Q: What is the target?

A: It is a MaoC-like domain-containing protein from Alphaproteobacteria, and the sequence may cover just one domain.

Q: Here is the target sequence: MNAVTADRRHFEDLVVGETINLGSTLVTKEMIISFAREFDPFPFHLDEAAAKRSLLGGLASSGWQTAALTLRLLGDSFLSKIASAGGLGFSDLKWKKPVMKGDTIWATATIAELRRSRHHPNWGIVSIDLDVKNQNGQPVMSMRLANLVETRSPEDGMQAQPEQPYDVEQGGAA

And here is the starting design, a 78-residue minibinder: SLREVIENAKKLIKRILARIKSGKPPSSEKIQNAIEYLRFLIDEIRRKIAAGEGGEELKKTLEEFEKTLEIFERIARQ

Predicted starting complex, target first:
């Protein structure tokens, strides 16, 4: 998909309740170990024998890897196709079930809330619920994240002009 | 990759079908979860095909998954 050159959706084009299939990814042993070496080097993410003796019962992905893979899917499937102006953070991150070597994860995004920024009239805020399941349909992770999205310039100028006694700067001479 | 996801999905389907043939079918919940996952994968594959990705192999996989979904839906109604 050539999302960089496509006409991107703006804030006004988004609909609360819209669901997006973000796609899927297989979580391999090599992926688990590579991520863990850099970011989460516990034995149960690095060594299959140690993982088997642990409470996890086998080699498992870091929860942070599951989040990172989900953000990649979100970026490729949705954020690259909207007029995204940056992330504002996330809330309610829950790791519900370990992701084991050989699991497939699949993710759905739902637009939970849309609101205009009070401080930046050319931007809106989209709140997105992310839900991630494994190949057996078991929930593995959820979170809500917020992203800035640009509004459409000409249509956003439809506000009634305020009556203001000091409105001499309208000419651009200021 | 989607290819690897598909191969693992085929293994899952094969295990479910084997249990059904042996007279020890998975629970209703497990069948419903498999239906949900298969519907998700079918949609993902359709989007790839619509985007001009994949060849005859992906189209063949889509047909196989659609037939499998019909079988699982029929079982779920029993």
């Amino acid at each position: 998909m050539n999302a960089v050159t496509a006409d991107r959706r703006h804030f006004e084009d988004l609909v609360v309740g819209e669901t997006i299939n973000l796609g899927s990814t297989l979580v391999t042993k090599e992926m688990i170990i590579s991520f863990a070496r850099e970011f989460d080097p516990f034995p149960f993410h690095l060594d299959e024998a140690a993982a088997k003796r642990s409470l996890l019962g086998g080699l498992a992905s870091s929860g942070w890897q599951t989040a990172a893979l989900t953000l990649r899917l979100l970026g490729d499937s949705f954020l690259s196709k909207i007029a995204s102006a940056g992330g504002l953070g996330f809330s309610d991150l829950k790791w519900k079930k370990p992701v084991m070597k050989g699991d497939t994860i699949w993710a759905t995004a739902t637009i939970a809330e849309l609101r205009r920024s009070r401080h930046h009239p050319n931007w809106g805020i989209v709140s997105i619920d992310l839900d991630v399941k494994n190949q057996n349909g078991q929930p593995v992770m959820s979170m809500r994240l917020a992203n800035l999205v640009e509004t459409r310039s000409p249509e956003d100028g439809m506000q009634a002009q305020p009556e203001q006694p000091y409105d001499v700067e309208q000419g651009g001479a200021a | 990759s989607l290819r690897e996801v598909i191969e693992n999905a085929k293994k899952l389907i094969k295990r479910i079908l084997a249990r059904i043939k042996s007279g020890k079918p998975p629970s209703s919940e497990k069948i419903q979860n498999a239906i949900e996952y298969l519907r998700f994968l079918i949609d993902e594959i359709r989007r790839k095909i619509a985007a001009g990705e994949g060849g005859e192999e992906l189209k063949k996989t889509l047909e196989e998954f659609e037939k499998t979904l019909e079988i699982f839906e029929r079982i779920a109604r029993q």

Where does it sit?

A: Its first two helices lie against target strands containing Asn21 to Leu26, Gly102 to Thr108 and Lys133, and a loop running from Gln135 to Gly137. All structures and binding outcomes here are computed predictions, not measurements. Each mutant is compared with the template, meaning the best design so far.

Q: Binder Arg47, in helix 2, only grazes target Asn21. Does the R47Q mutant bind more tightly than the template?

A: No, predicted binding is essentially unchanged, so the template stays. Gln47 also just grazes Asn21, which suggests that the positive charge contributes little here.

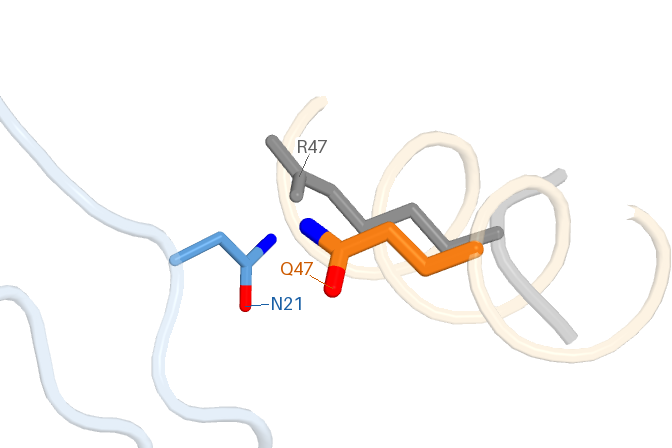
R47Q beside target Asn21, with the old side chain gray, the new one orange and target residues blue. In every panel, a dashed line is a polar contact in that particular model; the text counts only contacts that most of the models share.

Q: Binder Asn8, in helix 1, hydrogen-bonds to the target's Gly102 backbone. Asn33, in helix 2, bonds to the target's Asn136 backbone and rests on Gly137. Would N8H with N33G improve the design?

A: Yes, a predicted improvement, and this becomes the template. His8 packs against target Leu26, while Gly33 hardly touches the loop. Binder Leu12, Glu36 and Tyr37 gain packing with target Gln135, Lys133 and Thr104, respectively. Removing a side chain may let the helices settle closer, though neither change can be credited alone.

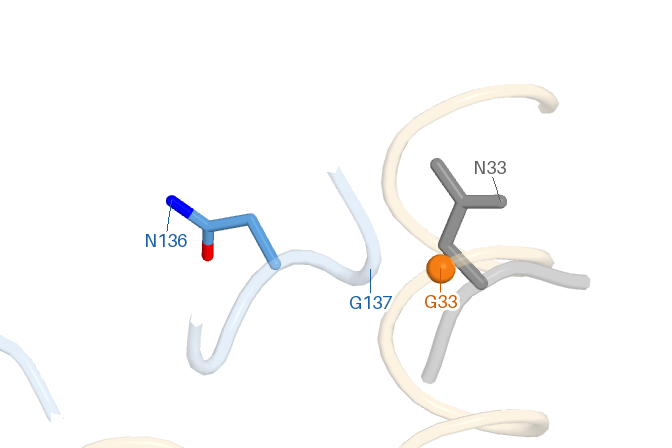
N33G beside target Asn136 and Gly137.

Q: Binder Glu4, in helix 1, brushes target Leu26. Does E4A improve binding?

A: No, predicted binding declines sharply. Ala4 still brushes Leu26. Farther away, binder Phe40 gains packing on target Thr108, and binder Glu44 loses its bond to the target's Ser24 backbone. The local contacts do not explain so large a drop.

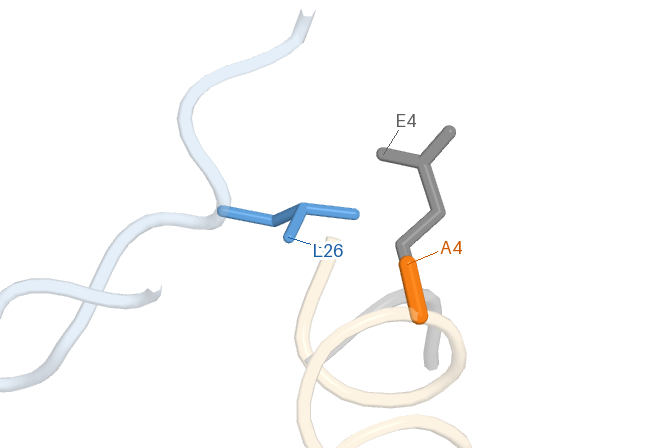
E4A beside target Leu26.

Q: Binder Val5, in helix 1, nestles against target Ser24, Thr25, Leu26 and Thr104, and binder His8 lies on Leu26. Would V5S with H8N hurt the grip?

A: Yes, it is expected to weaken greatly, and no reliable pose emerges. The starting design docks with Asn8, so suspicion falls on Ser5, which is small and polar where valine supplies a nonpolar packing surface.

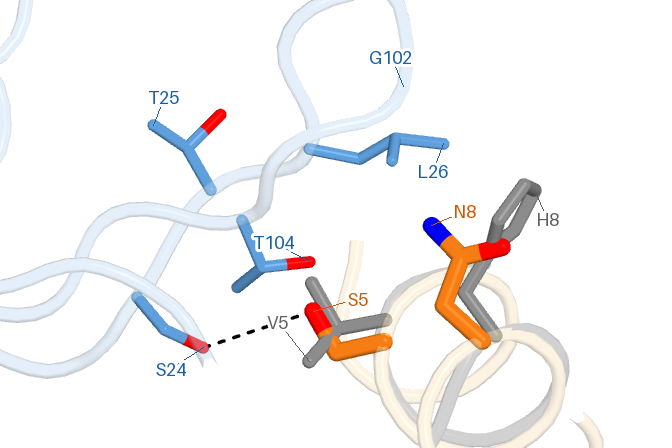
V5S and H8N with target Ser24, Thr25, Leu26, Gly102 and Thr104.

Q: Binder Gly33 lightly touches the target loop from Gln135 to Gly137. Does G33Q bind more tightly?

A: No, predicted binding is far weaker, with no dependable placement on the target. Glutamine may be too long for a spot so near the loop, although the shorter asparagine fits in the starting design.

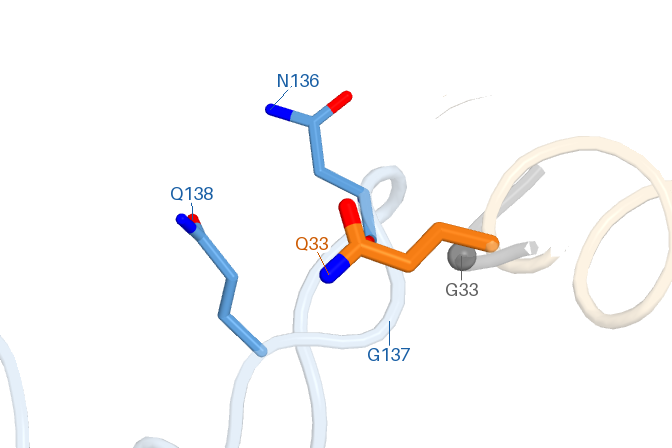
G33Q near target Asn136, Gly137 and Gln138.

Q: Binder Val5 sits on target Ser24 to Leu26 and Thr104, while binder Tyr37, in helix 2, packs against target Thr104, Trp106 and Gln135. Would V5H with Y37F be a step forward?

A: No, it is a large predicted setback, and the pose is uncertain. A polar histidine ring may fit poorly in valine's place, but this pair cannot separate that from the loss of tyrosine's hydroxyl.

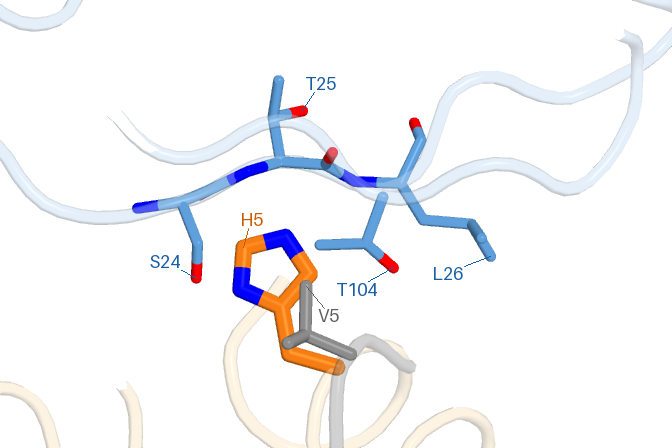
V5H, laid onto the earlier design's pose, with target Ser24, Thr25, Leu26 and Thr104.

Q: Binder Leu2, at the start of helix 1, skims target Ser24, and binder Gly33 skims the loop. Does L2N with G33A improve binding?

A: No, computed binding falls steeply. Asn2 makes no lasting target contact, and Ala33 grazes target Asn136 and Gly137. Binder Glu36 and Tyr37 lose their packing on target Lys133 and Thr104, both gained when Gly33 came in. Even a methyl group may hold helix 2 away, though L2N could also be responsible.

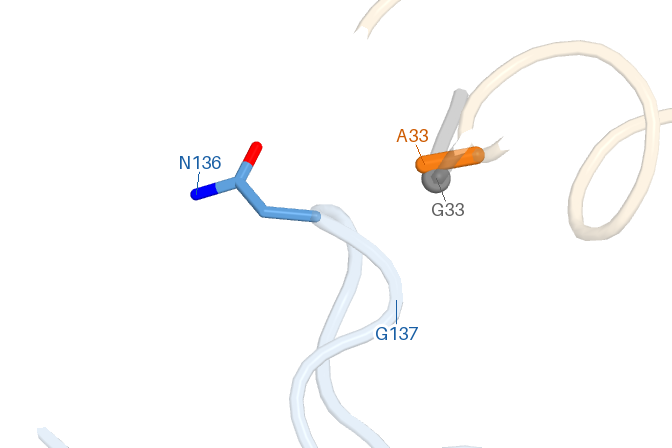
G33A beside target Asn136 and Gly137.

Q: Binder Leu41, in helix 2, has only slight contact with target Ser24, next to where Val5 packs. Would V5L with L41K hurt the grip?

A: Yes, the modelled grip is much weaker. Leu5 keeps target Ser24, Thr25 and Leu26 but loses Thr104. Lys41 hydrogen-bonds to Ser24, and binder His8 bonds to target Gly102 and Thr104. However, binder Glu44 loses its hold on target Gly23 and the Ser24 backbone, and binder Glu36 stops packing on target Lys133. The new bonds apparently cannot make up for a disturbed fit.

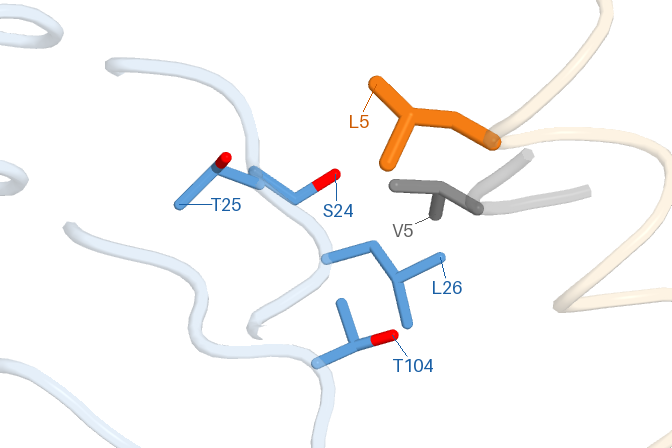
V5L with target Ser24, Thr25, Leu26 and Thr104.

Q: In helix 2, binder Phe40 packs on target Asn21, Gly23, Trp106 and Ala107, and its backbone bonds to Asn21. Binder Glu44 lies on Gly23 and bonds to target Ser24's backbone and side chain. Does F40K with E44Q bind more tightly?

A: No, predicted binding is far weaker, without a trustworthy pose. Lysine lacks a flat ring, and glutamine is a weaker hydrogen-bond acceptor than charged glutamate. Either loss could matter.

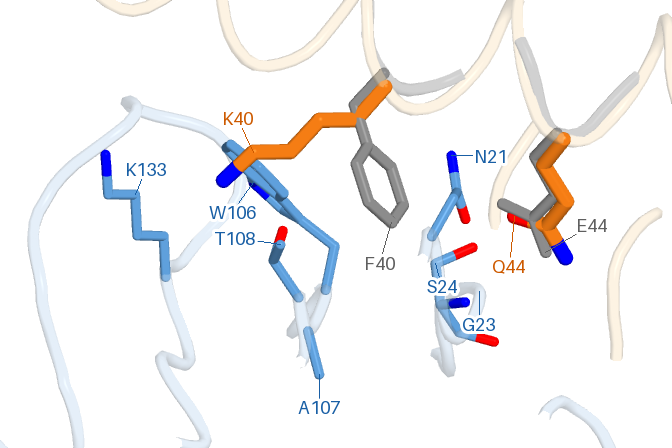
F40K and E44Q, laid onto the earlier design's pose, with target Asn21, Gly23, Ser24, Trp106, Ala107, Thr108 and Lys133.

Q: Binder Glu36, in helix 2, packs on target Trp106 and Lys133 and forms a salt bridge with that lysine. Binder Phe40 also meets Trp106. Would E36R with F40L improve the design?

A: No, the prediction is a major setback, with no settled binding position. Arginine probably turns attraction to Lys133 into repulsion, and leucine may cover the strands less well than a ring.

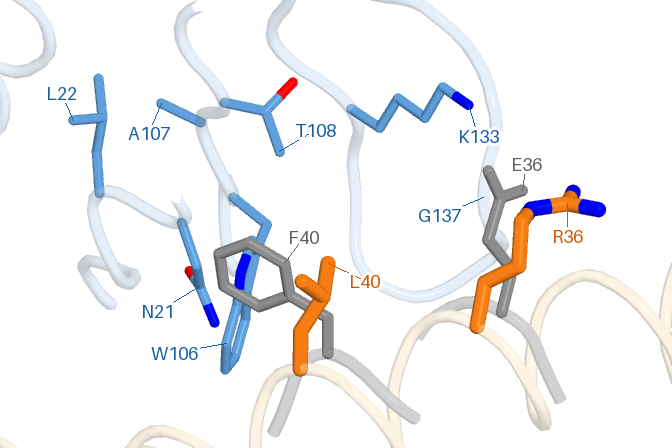
F40L and E36R with target Asn21, Leu22, Trp106, Ala107, Thr108, Lys133 and Gly137.

Q: What about F40H alone, replacing the binder ring that lies between target Asn21 and Trp106? Does binding improve?

A: Yes, predicted binding improves, and this is the new template. His40 keeps the backbone bond to Asn21 and packs on target Asn21, Gly23 and Trp106. It adds hydrogen bonds to Asn21 and the target's Ala107 backbone. Histidine likely suits this spot because it stays flat while offering nitrogens to nearby polar groups.

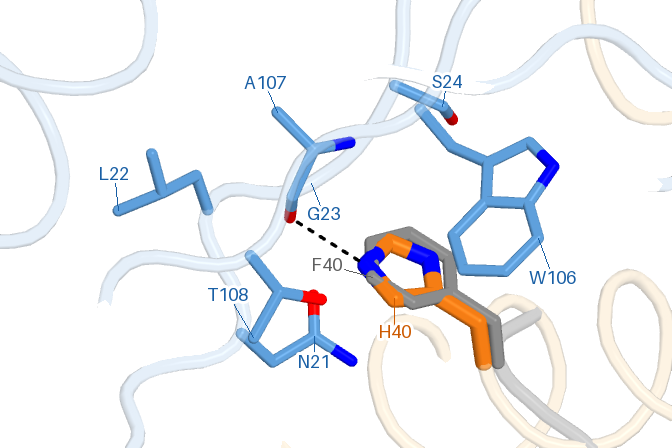
F40H with target Asn21, Leu22, Gly23, Ser24, Trp106, Ala107 and Thr108.

Q: Binder Tyr37 rests on target Thr104, Trp106 and Gln135, and binder Arg47 now bonds to the target's Asn21 backbone. Would Y37F with R47Q hurt the grip?

A: No, it is predicted to strengthen it, and both changes join the template. Phe37 keeps tyrosine's packing partners, while Gln47 only brushes Asn21. Binder His8 gains packing on target Asp103 and Thr104, plus a hydrogen bond to Thr104. Since R47Q was neutral earlier, dropping the hydroxyl may be what helps, though Y37F is not tested alone. This also points to V5H as the likelier problem in the earlier pair.

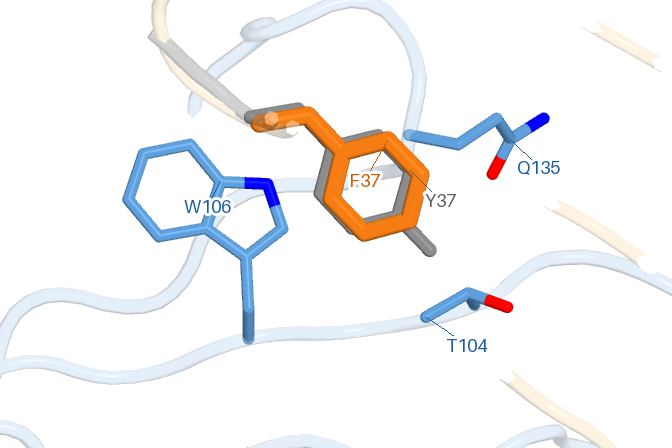
Y37F with target Thr104, Trp106 and Gln135.

Q: Binder His40 bridges target Asn21 and Ala107, and binder Asp43, a turn along the helix, also hydrogen-bonds to Asn21. Does H40Q with D43T bind more tightly?

A: No, computed binding is much weaker. Gln40 still bonds to Asn21 and touches target Trp106, but loses the Ala107 bond and the packing on target Asn21 and Gly23. Thr43 touches Asn21 without bonding. Both changes thin the polar network, so either may contribute.

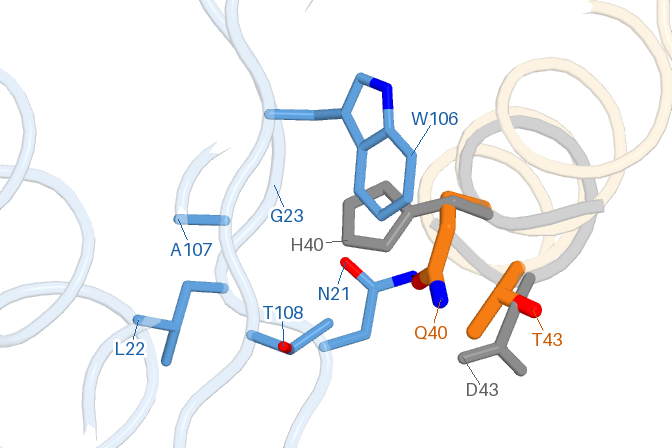
H40Q and D43T with target Asn21, Leu22, Gly23, Trp106, Ala107 and Thr108.

Q: Binder Glu4 now packs on target Leu26, and binder Ala34, in helix 2, grazes target Gln135 and Asn136. Would E4A with A34I be an upgrade?

A: No, it is predicted to be a lateral change, and the template stays. Ala4 still packs on Leu26, and Ile34 remains at the loop's edge. E4A alone was very costly before. Either Ile34 or the newer template may cushion it, but the contacts do not say which.

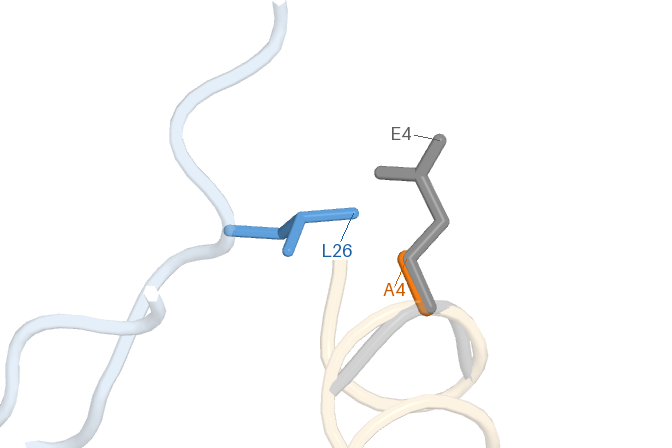
E4A beside target Leu26.

Q: Binder Glu36 lies on target Trp106 and pairs with target Lys133, while binder Asp43 bonds to target Asn21. Does E36T with D43L improve binding?

A: No, predicted binding drops heavily. Thr36 and Leu43 still pack on Trp106 and Asn21, but the salt bridge and hydrogen bond are gone. Packing alone seems a poor substitute for these acidic groups, though their separate shares are unknown.

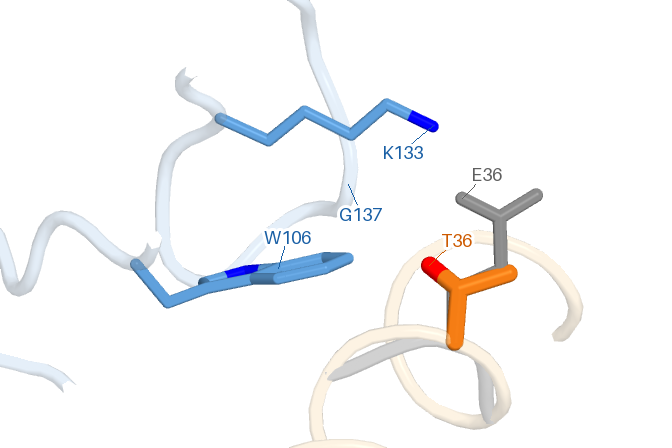
E36T with target Trp106, Lys133 and Gly137.

Q: Binder His8 packs on target Leu26, Asp103, Thr104 and Gln135 and bonds to Thr104. Binder His40 bonds to target Asn21 and Ala107. Would H8R with H40F hurt the grip?

A: Yes, it is expected to weaken it greatly. Arg8 retains only Leu26. Phe40 packs well and keeps its backbone bond to Asn21, but its ring cannot make histidine's hydrogen bonds. That agrees with the earlier gain from F40H, and the flexible arginine probably adds to the loss.

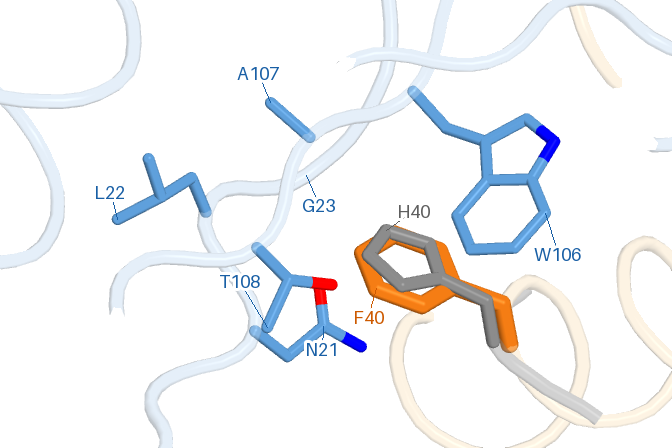
H40F with target Asn21, Leu22, Gly23, Trp106, Ala107 and Thr108.

Q: Which design is best overall?

A: The one carrying N8H, N33G, Y37F, F40H and R47Q. Its predicted binding is far better than the starting design's, with a confidently modelled interface.

Its sequence is: SLREVIEHAKKLIKRILARIKSGKPPSSEKIQGAIEFLRHLIDEIRQKIAAGEGGEELKKTLEEFEKTLEIFERIARQ

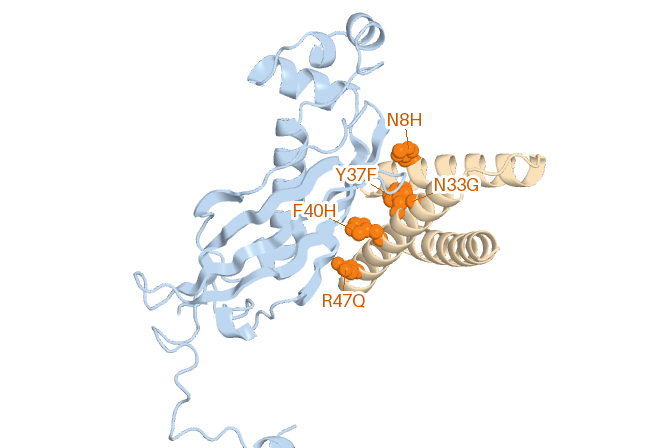
The final complex, with the target pale blue, the binder pale orange and side chains that differ from the start as orange spheres.

Q: What does this target want from a binder?

A: On binder helix 1, the predictions favor a compact valine at 5 against target Ser24, Thr25 and Thr104, and histidine at 8 to pack on and bond to Thr104. Binder Glu4 and Leu12 add packing on target Leu26 and Gln135.

On helix 2, they favor glycine at 33 beside the target loop, phenylalanine at 37 against target Trp106, and histidine at 40 linking target Asn21 and Ala107. Acidic binder residues complete the interface: Glu36 for target Lys133, Asp43 for Asn21 and Glu44 for Ser24. Position 47 accepts arginine or glutamine.

The predictions discourage a long side chain at 33, larger or polar replacements for Val5, losing the ring at 40, and removing those acidic partners. Most of these warnings come from paired changes, so they are less certain than the single-change evidence for His40 and against Gln33.